# A nanobody against an Actinacidiphila monooxygenase

This site places a β-strand and a helix side by side, with greasy side chains lying among acidic ones. A binder must cover the nonpolar surface while leaving the nearby carboxylates and backbone groups with water or another polar partner. The target is a monooxygenase from Actinacidiphila, possibly a single domain of it, and the binder is a 125-residue nanobody. All structures here are computed, and the effects on binding, however reasonable they seem, are predictions that have not been measured.

Target sequence: MFGLTTRWSLAGTGSDVSDRLREYVGKESQPRFTGRPGLIEKIWTMQPGGFFAGNYLWATEQARSEFVASLATTPSKVTEIVGHGPDIIVEFEVIAVAEGGEGMAGITELGTAFRASA

Starting nanobody: QVQLVESGGGLVQAGGSLRLSCAASGRTSSIHMTGWFRQAPGKEREFVAAIGLLFGKTYYADSVKGRFTISRDNAKNTVYLQMNSLKPEDTAVYYCAAARIYDTRAYLQELYDYWGQGTQVTVSS

Modelled complex:
């Protein structure tokens, strides 16, 4: 698996930025990435007032490279909301995954735009 | 693996100009930032300039700001350092460095995974 993190600093941003990011993720970004070809998983993470990040697991190195290249030509709505571009972009290799004792049950509750349950 | 080859160094009189090049080869698609560092004899290696390869954002040490310009040609996998108004204190070995991470703290040497062999720049008075 081919990992990618893009992170924006929220330091010094307006007090409403975190709420605007939550709304953007729920209404626009999560549905757009749900079912995306080449993507295994995307997790949005935030420490309000600190940072906001997209964390991606891509199926192939090419899928990751094509997405990274697209960042230069397709401005992120996150950059518009935050008021500046990312402060970190990093690629990584996933060397192992362990499923914990709680399994995956809580993840589907976070993703109303996930595929429908059977 | 990524290999970096610097060129364009040499001897120049104070007030003159030089253009350094850093050509990258190998797995260049994983490189997100390229920087220049320099080391004068008896001194520690210091940051000069860097450029983010995705967005083109540039970073400069205060000592070179306004005199040096970093630029990129992604199609050629090459980064350039245009050095104008050169001073004797700019005399050093200049190293190209590349990072697999983009980080706005571009001056941090530990961010850079690959390093060239260096090219000598000598500025005579």

Residues are numbered sequentially along each chain, without an antibody numbering scheme. In the starting model, the binder's CDR3 runs along the target strand from Asp87 to Val90, CDR2 lies against the helix bearing Val68, Leu71 and Ala72, and CDR1 reaches Glu91. Each round makes one or more swaps in the binder and is compared with the reference, the best design up to that point.

## CDR1 and CDR2 at the helix, CDR3 along the strand

Round 1 combines Arg27His with Leu54Met, and computed binding goes down sharply. In the reference, CDR1's Arg27 only grazes target Glu61, while CDR2's Leu54 rests on target Val68, Leu71 and Ala72. The variant cannot be placed reliably on the target. Histidine gives up reach and most of the charge, and methionine is more flexible than leucine, so either could be responsible.

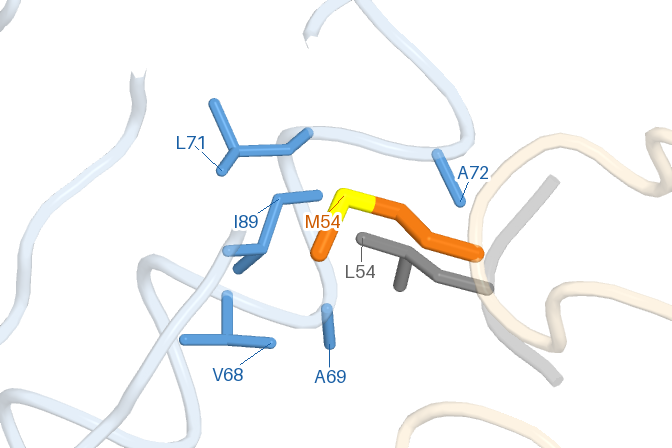
Leu54Met near target Val68, Leu71 and Ala72, with the old side chain in gray, the new one in orange and target residues in blue. Each close-up shows one of several predicted models, with close polar atoms joined by dashes; the discussion ignores those that don't recur across predictions.

Round 2 pairs Leu54Met with Tyr102Leu and is predicted to bind much worse. Binder Tyr102, in CDR3, lies against target Asp87 and Ile89 and shares a backbone hydrogen bond with Ile89. The variant has no dependable bound structure. Methionine at 54 is common to both rounds so far, but it is never tested alone.

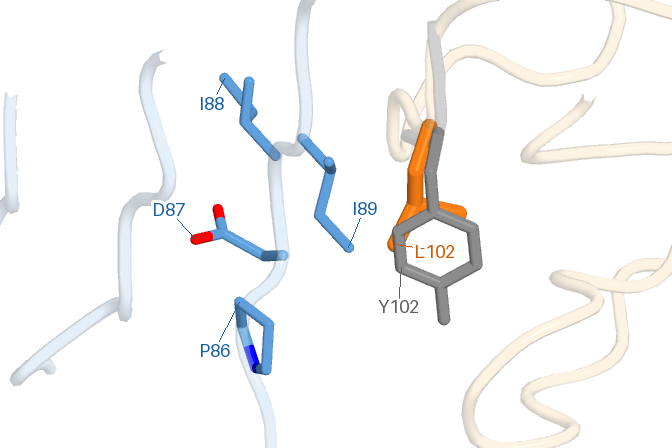
Tyr102Leu beside target Pro86, Asp87, Ile88 and Ile89.

In round 3, Asp103Lys is computed to be strongly unfavorable. Binder Asp103 only brushes target Asp87 and Ile88, and a positive charge might seem a good match for that acidic neighbor. Yet the lysine variant finds no credible placement, a loss that the sparse original contacts do not explain.

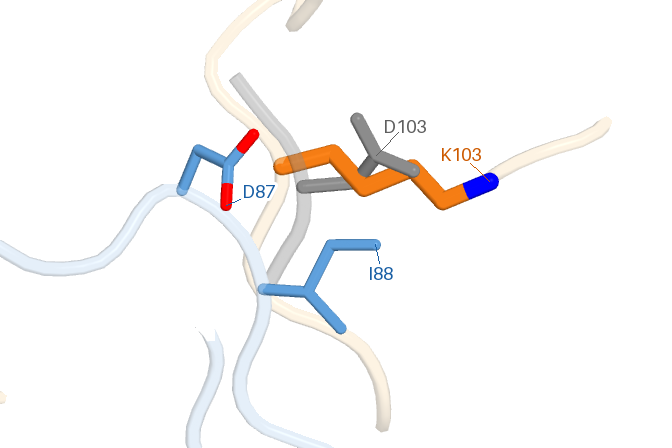
Asp103Lys near target Asp87 and Ile88.

Round 4 tries Tyr102Phe, and computed binding stays about level. Phenylalanine keeps the contacts with target Asp87 and Ile89, along with the backbone hydrogen bond. The hydroxyl therefore appears dispensable, but removing it brings no clear gain and the reference keeps tyrosine.

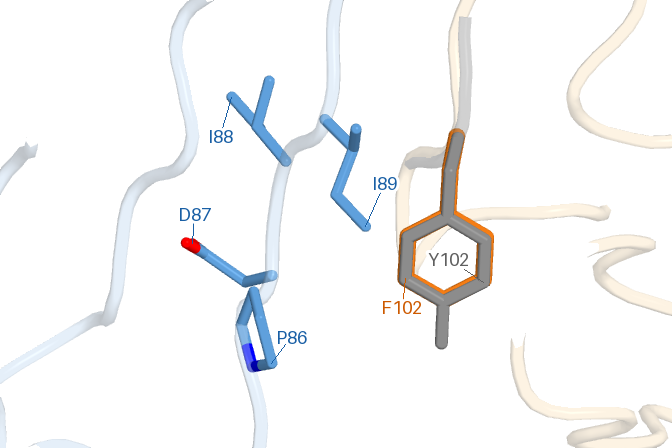
Tyr102Phe alongside the target segment from Pro86 to Ile89.

With Thr104Lys in round 5, computed binding drops steeply. Binder Thr104 sits against target Asp87, and their backbones are hydrogen bonded. The lysine variant yields no trustworthy complex. A long side chain may fit poorly where the two chains approach so closely, whatever its charge offers.

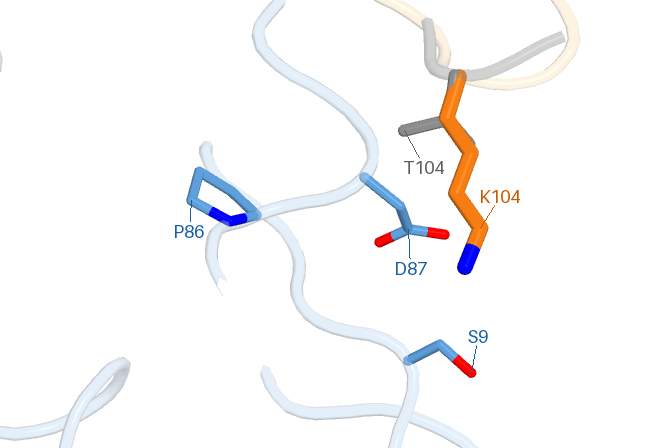
Thr104Lys with target Ser9, Pro86 and Asp87.

Round 6, Asp103Met, is also predicted to bind far worse. The light contact with target Asp87 and Ile88 gives way to an uncertain binding arrangement. Since neutral methionine fares as badly as lysine, positive charge cannot be the whole explanation, and the binder's aspartate may help to shape CDR3.

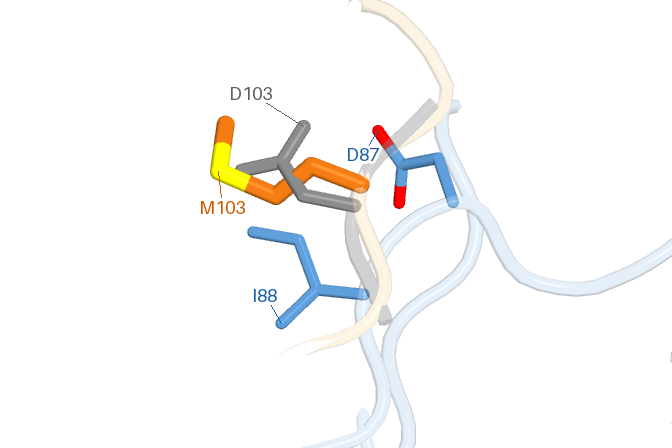
Asp103Met next to target Asp87 and Ile88.

## Between helix and strand: CDR1 and the CDR3 contacts

Round 7 introduces His32Phe, and computed binding goes up. Binder His32, in CDR1, touches target Glu91 and hydrogen bonds to it. Phenylalanine loses that bond but stays against Glu91 and also reaches target Val68 and Ile89. The larger, less polar ring spans helix and strand, and covering those greasy side chains plausibly outweighs the lost bond. This design becomes the reference.

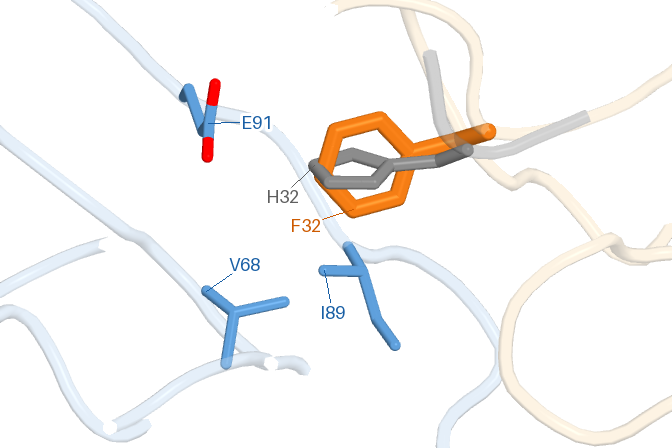
His32Phe among target Val68, Ile89 and Glu91.

In round 8, Tyr102Met with Thr104Asp is computed to be very unfavorable. In the new reference, binder Tyr102 lies along target Asp87, Ile88 and Ile89, and Thr104 still pairs with the Asp87 backbone. The variant's position on the target is unresolved. It both removes a ring and puts a carboxylate near an acidic target residue, and these effects cannot be separated.

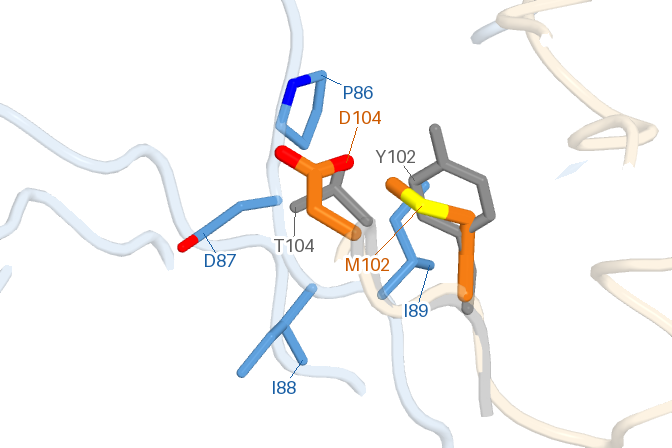
Tyr102Met and Thr104Asp along target Pro86, Asp87, Ile88 and Ile89.

Round 9 tests Phe32Tyr, which leaves computed binding essentially unchanged. The ring still meets target Val68, Ile89 and Glu91, and tyrosine adds a hydrogen bond to Glu91. That bond may only repay the cost of taking polar groups out of water. The reference retains Phe32.

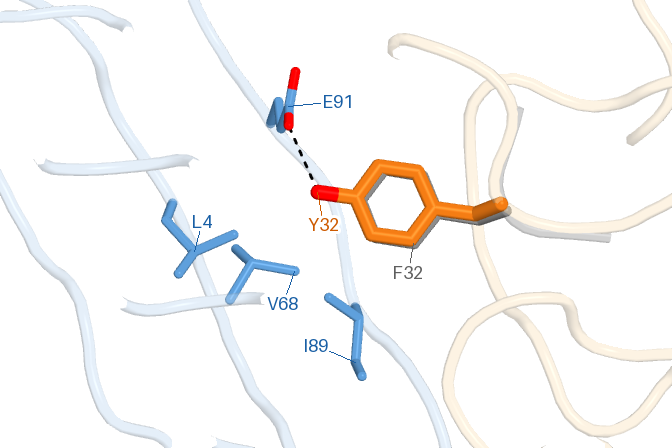
Phe32Tyr with target Leu4, Val68, Ile89 and Glu91.

Ile101Leu and Tyr102Ser together, in round 10, are predicted to bind much worse. Binder Ile101 leans on target Ile88 and Val90, next to the stretch of strand covered by Tyr102. No convincing complex emerges for the variant. Losing the ring is the larger chemical change, but the altered branching at 101 could also matter.

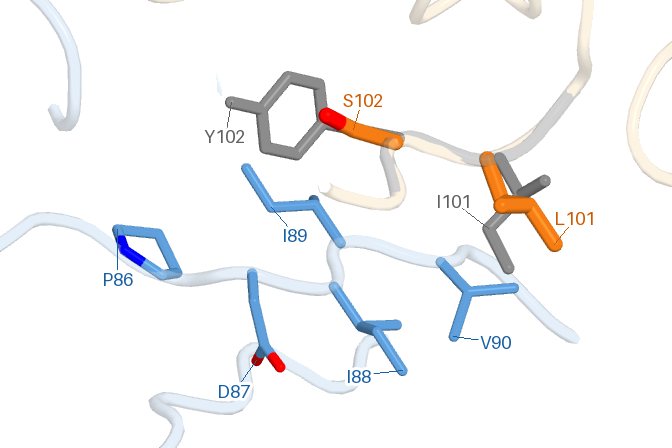
Ile101Leu and Tyr102Ser along the target segment from Pro86 to Val90.

Round 11 makes the single swap Tyr102Glu, and computed binding falls a long way. The variant cannot be docked with any certainty. Glutamate would put a negative charge where the ring lay, beside target Asp87 and two isoleucines. Given that phenylalanine is tolerated, this position seems to suit a broad, uncharged face.

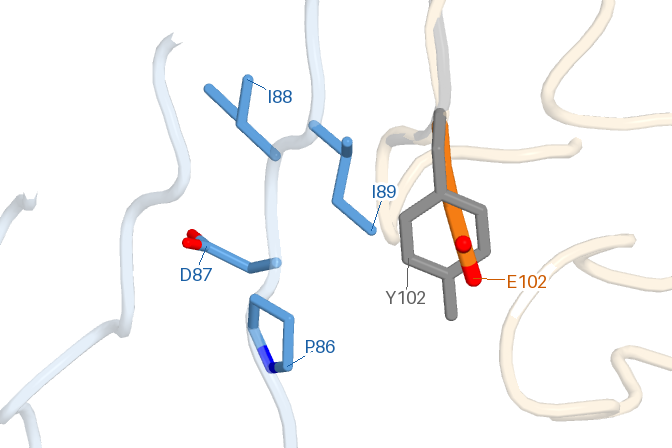
Tyr102Glu beside target Pro86, Asp87, Ile88 and Ile89.

## CDR2 near Pro86, with the neighboring loops

Round 12 joins Phe55Tyr to Tyr102Ala, a pair computed to be highly unfavorable. Binder Phe55, in CDR2, contacts target Leu71, Ala72, Pro86 and Ile89, and the variant has no well-defined placement. A hydroxyl could be awkward in those nonpolar surroundings, but stripping the ring from 102 might account for the result by itself.

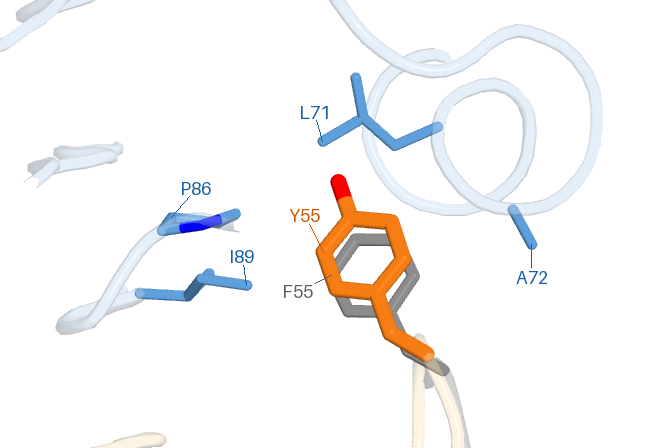
Phe55Tyr among target Leu71, Ala72, Pro86 and Ile89.

In round 13, Phe55Leu is predicted to bind better. Leucine keeps the contact with target Pro86 and gives up those with Leu71, Ala72 and Ile89, so added contact does not explain the gain. One possibility is that the smaller side chain lets the rest of the binder seat more comfortably. Leu55 joins Phe32 in the reference.

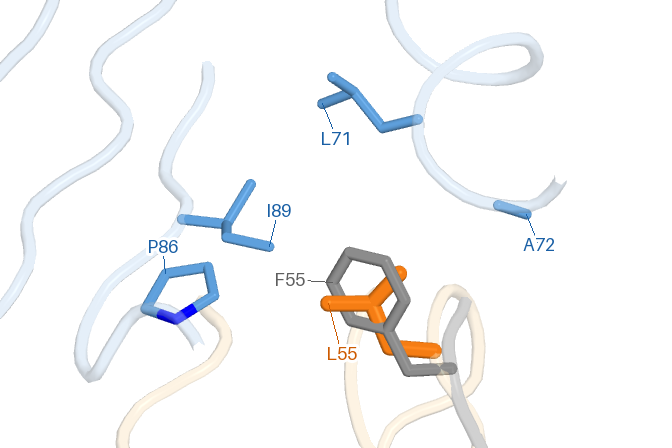
Phe55Leu with target Leu71, Ala72, Pro86 and Ile89.

Round 14 tries Asp103Ser, and computed binding goes down. Where aspartate skims target Asp87 and Ile88, serine skims only Asp87. The penalty is milder than with lysine or methionine, although the reference has changed since those rounds. All three results fit the inference that the short, acidic side chain supports the binder's loop, and Asp103 stays.

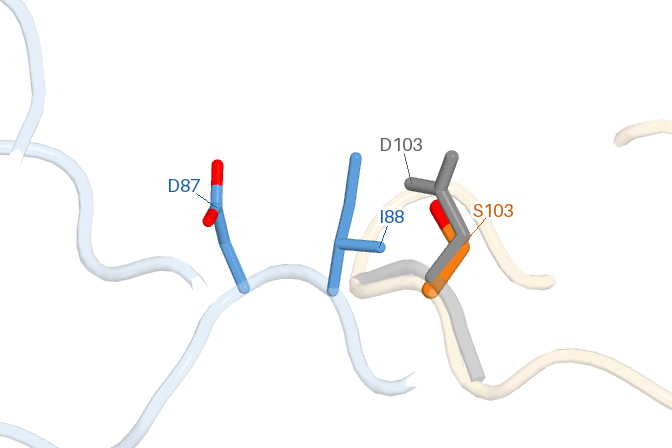
Asp103Ser close to target Asp87 and Ile88.

Leu55Ile, in round 15, sends computed binding sharply down. Leucine rests against target Pro86, whereas isoleucine holds no lasting contact with the target. The two are isomers, which points to shape: branching next to the backbone may keep isoleucine from reaching the proline or may disturb CDR2.

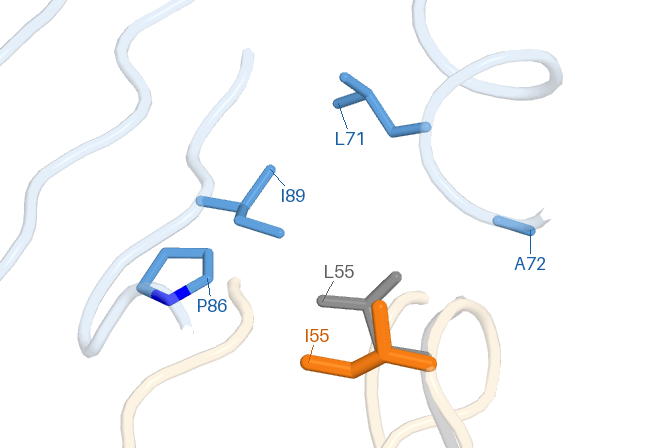
Leu55Ile near target Leu71, Ala72, Pro86 and Ile89.

Round 16 combines Phe32Tyr with Thr104Ser and is computed to be favorable. Binder Tyr32 keeps the ring contacts with target Val68, Ile89 and Glu91 and adds a hydrogen bond to Glu91. Ser104 preserves both the contact and the backbone bond with target Asp87, while binder Ile101 loses touch with target Ile88. Phe32Tyr alone was neutral in round 9, but that was before Leu55 arrived, and serine is never tested alone, so neither swap can take the credit. Both enter the reference.

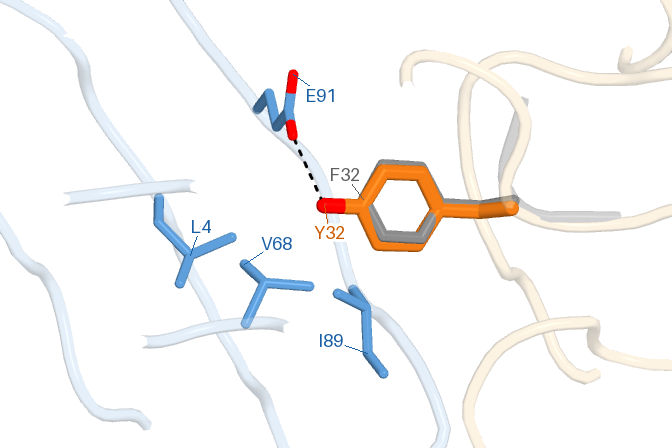
Phe32Tyr shown with target Leu4, Val68, Ile89 and Glu91.

Round 17 applies Tyr32His and Leu55Phe, and the design is predicted to bind far worse. Histidine keeps a hydrogen bond to target Glu91 but leaves Val68 and Ile89. Phenylalanine regains target Leu71, Ala72 and Ile89 in addition to Pro86, and binder Leu54 picks up target Ala72. Both swaps restore starting residues, and the drop agrees with rounds 7 and 13, though their shares of it are unknown. The reference stands.

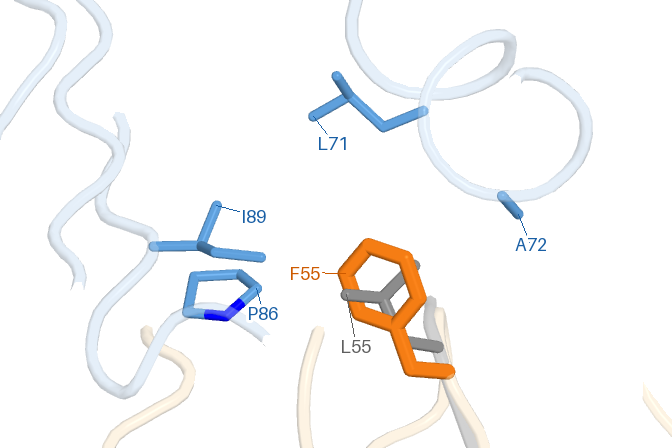
Leu55Phe amid target Leu71, Ala72, Pro86 and Ile89.

## The whole interface

The best design overall comes from round 16. It differs from the start by His32Tyr, Phe55Leu and Thr104Ser, is predicted to bind far better, and has a confidently modelled interface.

Final nanobody: QVQLVESGGGLVQAGGSLRLSCAASGRTSSIYMTGWFRQAPGKEREFVAAIGLLLGKTYYADSVKGRFTISRDNAKNTVYLQMNSLKPEDTAVYYCAAARIYDSRAYLQELYDYWGQGTQVTVSS

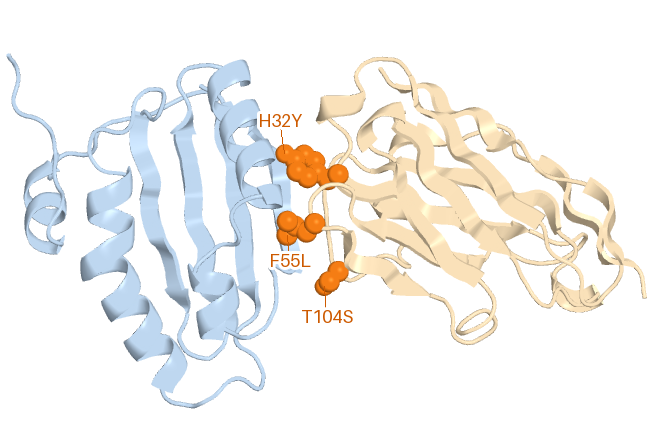
The final complex, with the target in pale blue, the binder in pale orange and side chains that differ from the start as orange spheres.

Along the target strand, the predictions favor a CDR3 whose backbone pairs with Ile89 and Asp87 through binder positions 102 and 104. They favor an aromatic ring at 102, either tyrosine or phenylalanine, and a small serine or threonine at 104. Aspartate is preferred at 103 even though it makes little contact.

Between strand and helix, they favor tyrosine or phenylalanine at binder position 32, covering target Val68 and Ile89 beside Glu91, and leucine at 55 against target Pro86. The final model also has binder Leu54 on target Val68 and Leu71, Ile101 on target Val90, and Arg27 in a salt bridge with target Glu61, although no round isolates these three positions.

The predictions argue against lysine at 103 or 104 despite the nearby target Asp87, and against methionine or serine at 103. They also disfavor glutamate at 102, a return to histidine at 32, and isoleucine or phenylalanine at 55. Every design lacking a ring at 102 is predicted to bind much worse, though most of those carry a second swap.